# Fitting an antibody to an acidic and hydrophobic site on CbpM

How do you cover hydrophobic side chains without stranding the charges beside them? This largely helical site on the chaperone modulatory protein CbpM, from Alphaproteobacteria, posed that problem for an antibody Fv, mixing leucines and a methionine with carboxylates and arginines. All structures and binding outcomes here were predicted computationally, not measured in an assay.

Target: MARTLAEVVATTEVAENDVVAWVEQRWVLPSEQDDQWLFDDADVARVSLIQELREDMDVNDDAMPVVLKLLDQVYGLRAALQEMQEAVQSLPEEHRQALQDRVQDVLRRHGQG

Starting Fv: VH: QVQLQESGPGLVKPSETLSLTCTVSGFSRPVKRIHWVRQAPGKGLEWLGVIRSSGKTLYNTPFTSRLTISVDTSKNQFSLKLSSVTAADTAVYYCARYLKLETDHWGQGTLVTVSS VL: EIVLTQSPDFQSVTPKEKVTITCRASQSDGGDYHWYQQKPDQSPKLLIKHTFILESGIPSRFSGSGSGTDFTLTINSLEAEDAATYYCQQSFAGRLTFGQGTKLEIK

Predicted structure:
Amino acid sequence: MARTLAEVVATTEVAENDVVAWVEQRWVLPSEQDDQWLFDDADVARVSLIQELREDMDVNDDAMPVVLKLLDQVYGLRAALQEMQEAVQSLPEEHRQALQDRVQDVLRRHGQG
Amino acid sequence: QVQLQESGPGLVKPSETLSLTCTVSGFSRPVKRIHWVRQAPGKGLEWLGVIRSSGKTLYNTPFTSRLTISVDTSKNQFSLKLSSVTAADTAVYYCARYLKLETDHWGQGTLVTVSS
Amino acid sequence: EIVLTQSPDFQSVTPKEKVTITCRASQSDGGDYHWYQQKPDQSPKLLIKHTFILESGIPSRFSGSGSGTDFTLTINSLEAEDAATYYCQQSFAGRLTFGQGTKLEIK
């Protein structure tokens, strides 16, 4: 469901000036149609995330783009791993077991603290 | 070790005000956001409200006229007051620290019985 | 005003079986969805955060999935210790909403 800026402000209770600034800083990337921003559910979730980082976790404006970039990378890596896990499940059992054994060995070497 | 502890009287008379305190310890920084959740015997979890890091509160709609949540940051104490109670307000009351990016922490809960 | 409806309300399950619990939101709003386990006389315990992320110490037999308004908790090969009540929970704009709960019992 696409939402206008006014709808985002009403839904998230984030001040309009803050949402505008975050879009201008490219911390939120809504689509644009007829010179109007349209926010999908993921954009609204990101507005709420930025508010929590700023208000409850004291992430300042200088750190915000770094934190958001790292979070995007973490979610991207998790999605890639889920796709790889699904592909592994389509392998013959012998290949699947060998691959999992190797992954466990790598994790043991790197999971020491 | 992070701990949240609810306290207050276990028995409250109908039409009176239920008053609870949540004491928070073990955080390296003052805690600014606490949720209150209750659970009537044999029933599900019901969110009551939150005090946010800005000091503003949000209340679940059915409770907006009866509920007050406040904080004393110097003591790391959070308070809940629920006025005009009835037997329907009998429940275990929890305080919880919930943040989107961190694991949550719950108190052990305190039973409040509304009875004459 | 979001309502979370879980299904089923109750299920009696044989150990080692796969269990699926569903959670349906009354509308889509960009909220985050989580799953909790609660055993009698205990506080709720977070199992899964952000739809599919297992919390530290949670066994891999638990998994979550879903998007939009439809979310699922799956227990692959149920253990006796999994007898509990399970809640889905949404977080949005500082507000929390819980489903009505699903009680699992072991045969």

H: and L: mark the binder's heavy and light chains, and target residues have no prefix. Numbering is sequential along each chain.

## Trial 1: H:R33Y

Predicted binding after H:R33Y was on par with the start, which stayed the best design so far. In CDR-H1, tyrosine still lay against D56 but lost arginine's salt bridge, while CDR-H3 lost contacts with E52. A new bridge from H:R52 to D56 and a backbone hydrogen bond from L:A93 to S48 may have compensated.

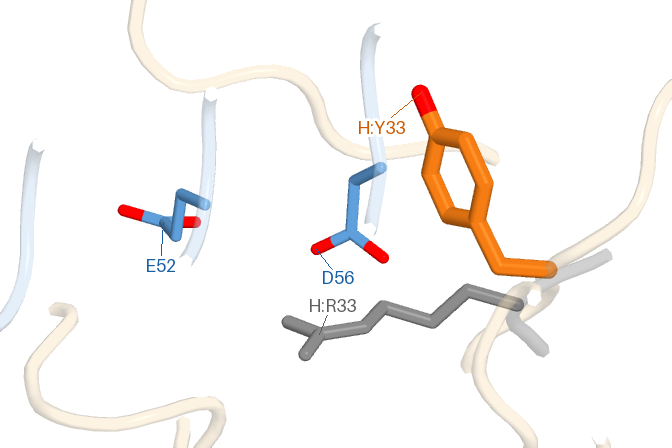
H:R33Y near target E52 and D56, with the old side chain gray, the new one orange and target residues blue. Each close-up shows one of several predicted models, with close polar atoms joined by dashes; only those that persist from model to model count as bonds in the text.

## Trial 2: H:R52L

The H:R52L variant was a keeper, predicted to bind better. This CDR-H2 arginine had formed salt bridges with E13 and E55, whereas leucine found no consistent partner. The contacts did not explain the gain.

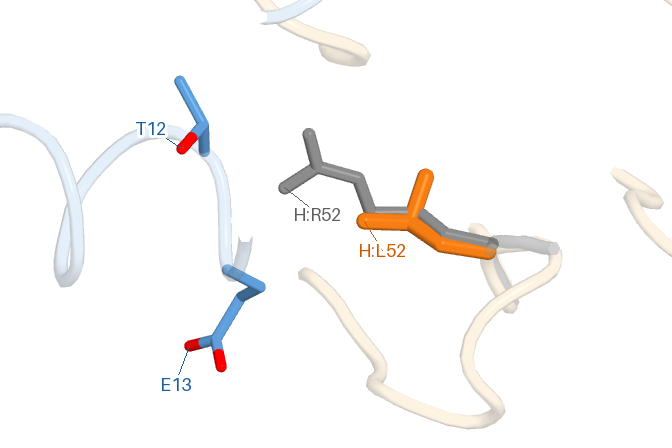
H:R52L near target T12 and E13, with the old binder overlaid on the new pose.

## Trial 3: H:R33N and L:H50Q

H:R33N with L:H50Q versus the best design so far: much weaker predicted binding. The variant could not be placed reliably. H:R33 had paired with D56, and L:H50 in CDR-L2 had rested against R78. Short, neutral asparagine may have served the acidic patch poorly, but either substitution could have been responsible.

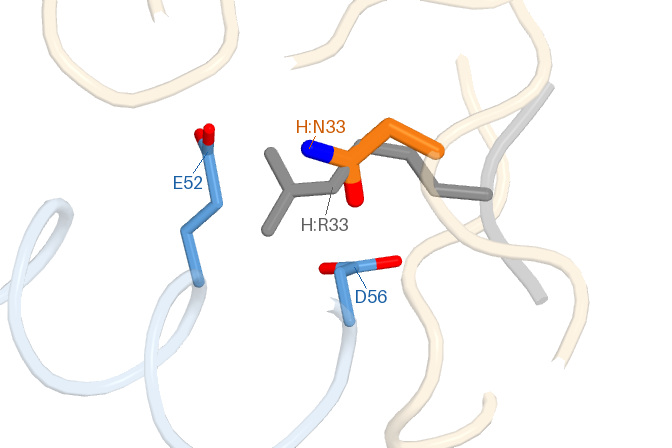
H:R33N overlaid on the earlier pose, near target E52 and D56.

## Trial 4: H:S53K

Modelled binding after H:S53K was worse than that of the best design so far. The CDR-H2 serine had touched E55 and hydrogen-bonded to D56. Lysine kept the E55 contact, bonded to its backbone and formed a salt bridge with D58, but gave up the D56 bond, apparently a poor trade.

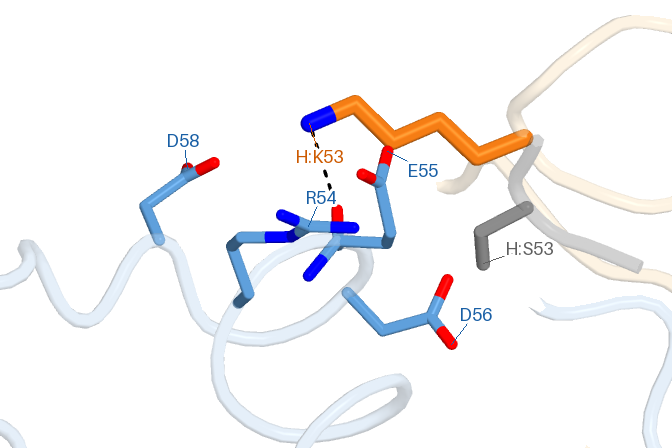
H:S53K beside target E55, D56 and D58.

## Trial 5: H:S53R

The H:S53R variant was dropped, with worse predicted binding. Arginine made the same exchange as lysine, and L:I53 gained contact with R78. Both results suggested that a small hydroxyl suited this spot better than a long, flexible cation.

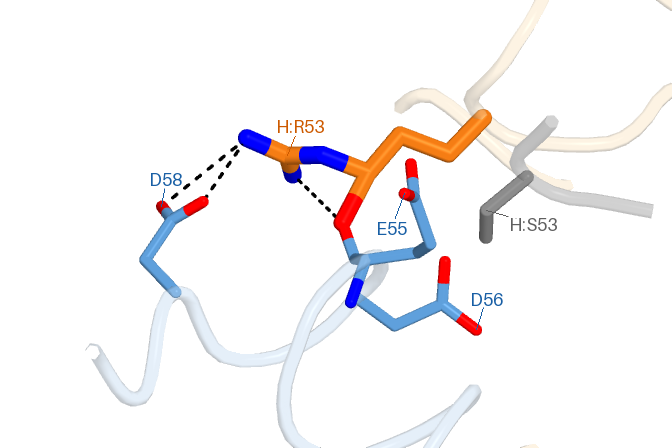
H:S53R beside target E55, D56 and D58.

## Trial 6: H:L101D and L:F52Y

H:L101D with L:F52Y came out far weaker in prediction, without a dependable pose. H:L101 in CDR-H3 had nestled against L49, M57 and L71, while L:F52 in CDR-L2 lay along R78 and Q82. Desolvating a carboxylate among hydrophobic residues was the likelier problem, although neither substitution was tested alone.

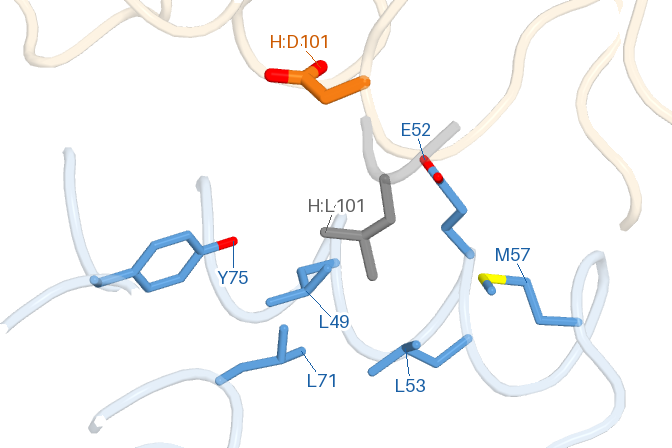
H:L101D overlaid on the earlier pose, among target L49, L53, M57 and L71.

## Trial 7: H:R29L

Computed binding after H:R29L was far worse, and the binder's placement became uncertain. This CDR-H1 arginine had only grazed D56, M57 and D58, so direct contacts hardly explained the loss. Its charge may have complemented the acidic stretch from a distance.

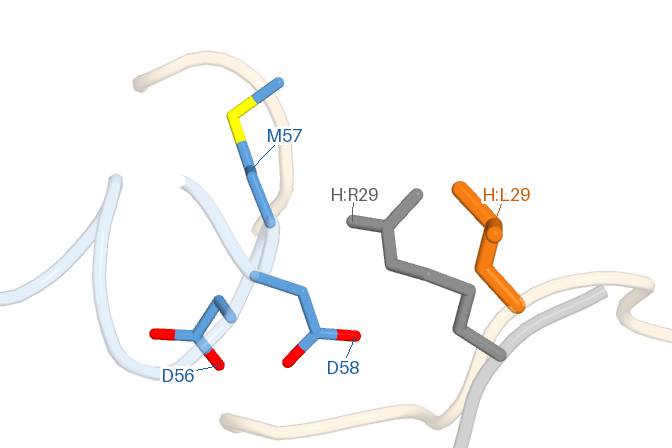
H:R29L overlaid on the earlier pose, near target D56, M57 and D58.

## Trial 8: H:L99R and H:L101M

The variant with H:L99R and H:L101M was discarded, predicted to bind far worse. No reliable complex emerged. H:L99 had leaned on E52 and D56, and H:L101 on the hydrophobic patch. Longer, more flexible side chains may have spoiled the fit of CDR-H3, but their effects could not be separated.

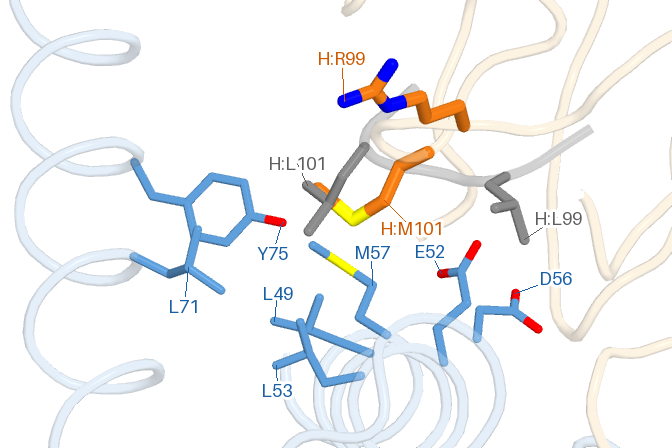
H:L99R and H:L101M with target L49, E52, D56, M57 and L71.

## Trial 9: L:A93R

L:A93R versus the best design so far: far weaker as modelled, with no settled binding mode. The CDR-L3 alanine had brushed T11 and S48. Slight contact need not mean spare room, and arginine may have been too large.

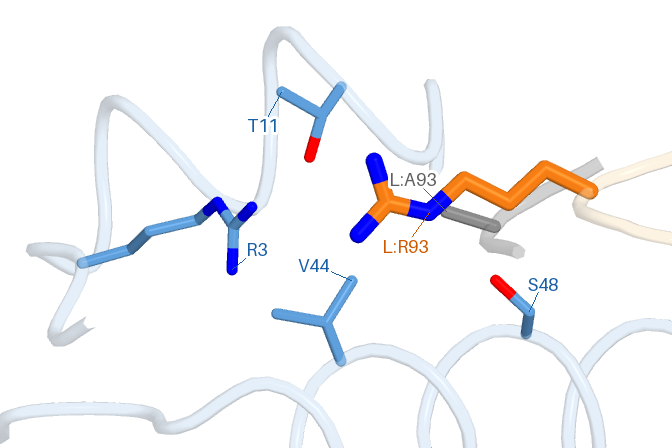
L:A93R near target R3, T11, V44 and S48.

## Trial 10: H:S53N, H:L99Y and L:F52V

Predicted binding after H:S53N, H:L99Y and L:F52V was far worse. The original residues had contacted E55 and D56, E52 and D56, and R78 and Q82, respectively. With three substitutions and no trustworthy pose, the cause remained open.

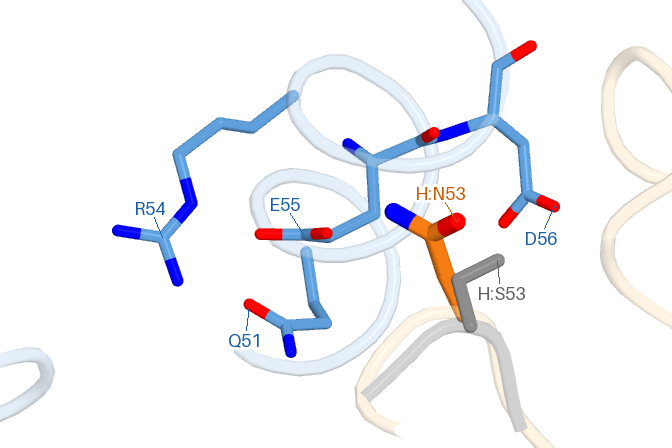
H:S53N overlaid on the earlier pose, near target Q51, R54, E55 and D56.

## Trial 11: H:R29Q and L:F52N

The variant with H:R29Q and L:F52N was dropped, expected to bind far worse. It lacked a convincing pose. It removed both the positive charge near D56 and D58 and the ring against R78 and Q82. Trial 7 suggested that losing the arginine might have been enough.

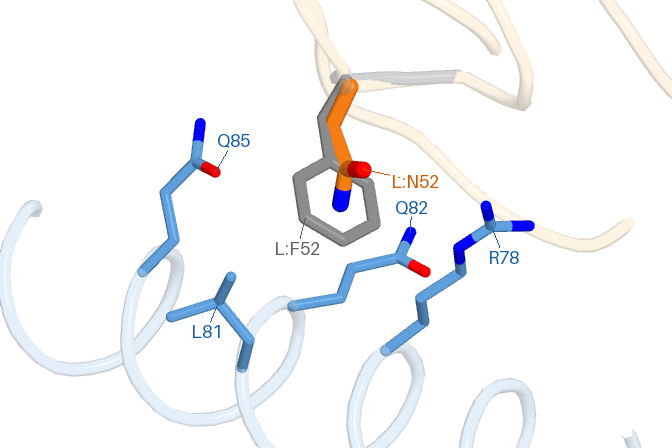
L:F52N overlaid on the earlier pose, near target R78, L81, Q82 and Q85.

## Trial 12: H:L58F and L:F52L

H:L58F with L:F52L versus the best design so far: far stronger predicted binding, so both were carried forward. In CDR-H2, leucine had scarcely reached E13, whereas phenylalanine covered T12 and E13. The smaller L:L52 kept Q82 but released R78.

Elsewhere, H:E102 met M57, L:R95 hydrogen-bonded to the T11 backbone, and H:S53 eased away from E55. The ring's broader surface plausibly helped, but the credit belonged to the pair.

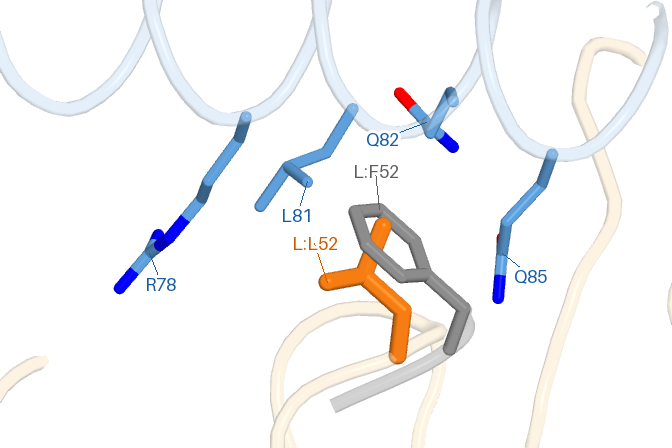
L:F52L beside target R78, L81, Q82 and Q85.

## Trial 13: H:R29K and H:S53T

Modelled binding after H:R29K and H:S53T was far worse. By now H:R29 hydrogen-bonded to the D56 backbone and lay against M57, whereas lysine merely skimmed M57 and D58. Threonine lost serine's light contact with E55 and D56. Charge alone may have been no substitute for arginine's guanidinium group, though threonine's branching could also have hurt.

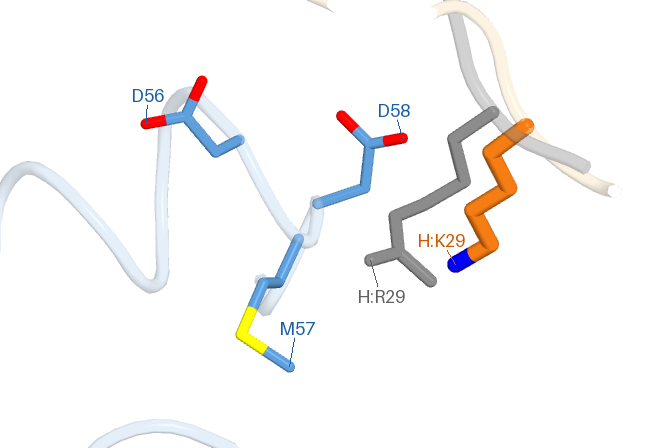
H:R29K near target D56, M57 and D58.

## Trial 14: H:R29L and H:F58L

The variant with H:R29L and H:F58L was rejected, with far worse computed binding and no credible placement. It removed the arginine holding D56 and M57 and the ring covering T12 and E13. The result echoed H:R29L alone, so it said little about the ring's own value.

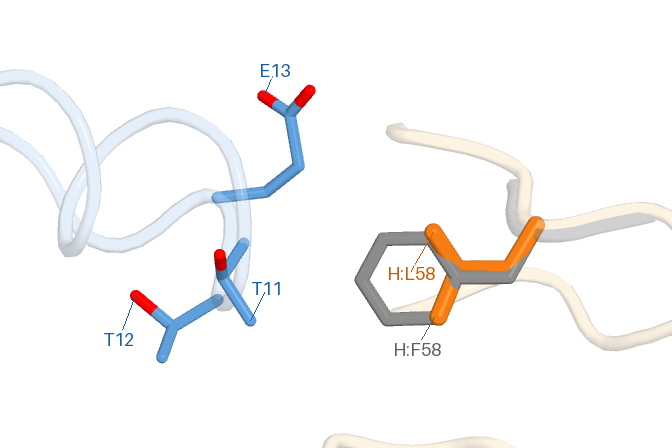
H:F58L overlaid on the earlier pose, near target T11, T12 and E13.

## Trial 15: H:K100I, L:H50D and L:L52I

Together, H:K100I, L:H50D and L:L52I gave stronger predicted binding than the best design so far and were kept. H:I100 preserved the backbone hydrogen bond to E52 and added packing against L49 and E52. L:D50 turned a simple contact with R78 into a salt bridge. L:I52 still touched Q82, and L:I53 gained contact with R78. Both hydrophobic fit and charge pairing may have contributed.

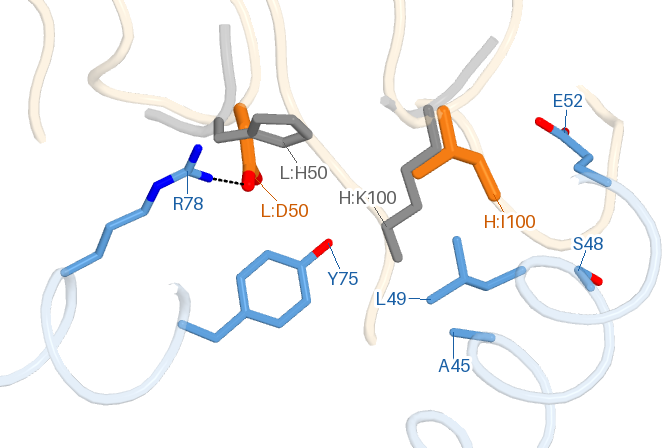
H:K100I and L:H50D with target L49, E52, Y75 and R78.

## Trial 16: H:L99R and L:G30N

Predicted binding after H:L99R and L:G30N was worse than that of the best design so far. H:R99 touched M57 where leucine had touched D56, and it formed no salt bridge. In CDR-L1, asparagine pressed against D41 and A42, where glycine had grazed D41 and A45.

H:R29 traded its D56 backbone bond and M57 contact for a bridge to D58, and H:R33 lost its packing against E52. That rearrangement may have cost more than H:K32 gained by engaging D58 and the E55 backbone.

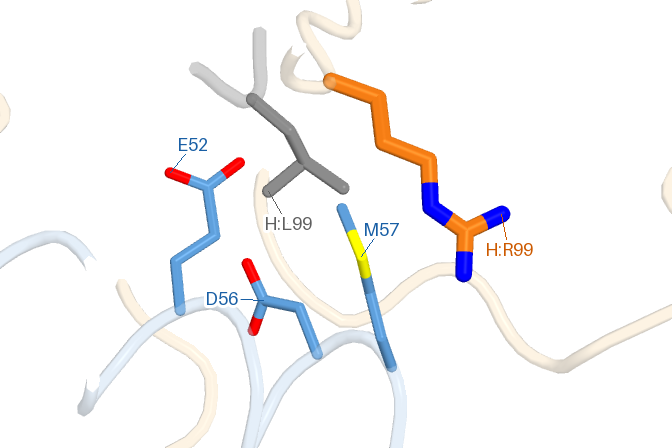
H:L99R near target E52, D56 and M57.

## The best design and what the predictions favor

The best design overall came from trial 15 and was predicted to bind far better than the start. Its net substitutions were H:R52L, H:L58F, H:K100I, L:H50D and L:F52I, and its interface was modelled with confidence.

Final Fv: VH: QVQLQESGPGLVKPSETLSLTCTVSGFSRPVKRIHWVRQAPGKGLEWLGVILSSGKTFYNTPFTSRLTISVDTSKNQFSLKLSSVTAADTAVYYCARYLILETDHWGQGTLVTVSS VL: EIVLTQSPDFQSVTPKEKVTITCRASQSDGGDYHWYQQKPDQSPKLLIKDTIILESGIPSRFSGSGSGTDFTLTINSLEAEDAATYYCQQSFAGRLTFGQGTKLEIK

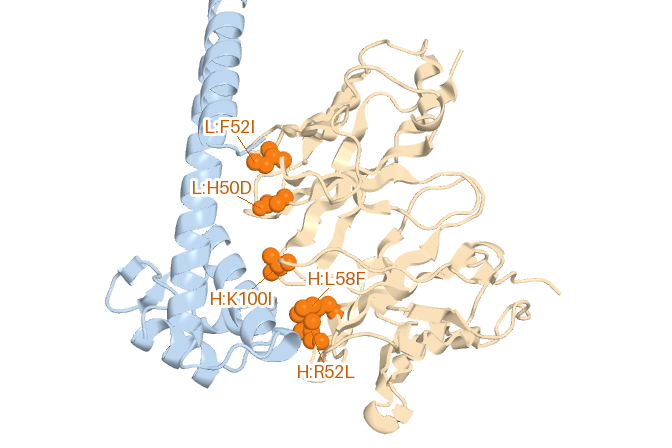
The final complex, with the target pale blue, the binder pale orange and side chains that differ from the start as orange spheres.

The predictions favor an aliphatic CDR-H3 tip, with H:L101 against L49, L53 and L71, H:I100 against L49 and E52, and H:L99 against D56. Along the acidic edge, they favor arginine at H:29, bonding to the D56 backbone. H:R33 pairs with E52 and D56, although tyrosine was tolerated there in the starting design.

Around this core, the favored combination has an aromatic H:F58 over T12 and E13, an acidic L:D50 opposite R78 and an aliphatic L:I52 at Q82, though each arrived with other substitutions. L:F92 covers D41, V44 and A45, and L:R95 bonds to the T11 backbone.

The predictions argue against replacing H:R29 and, less directly, against putting charge into the hydrophobic patch. They also discourage adding cations merely because the site is acidic: leucine was preferred to arginine at H:52, serine to lysine or arginine at H:53, and alanine to arginine at L:93.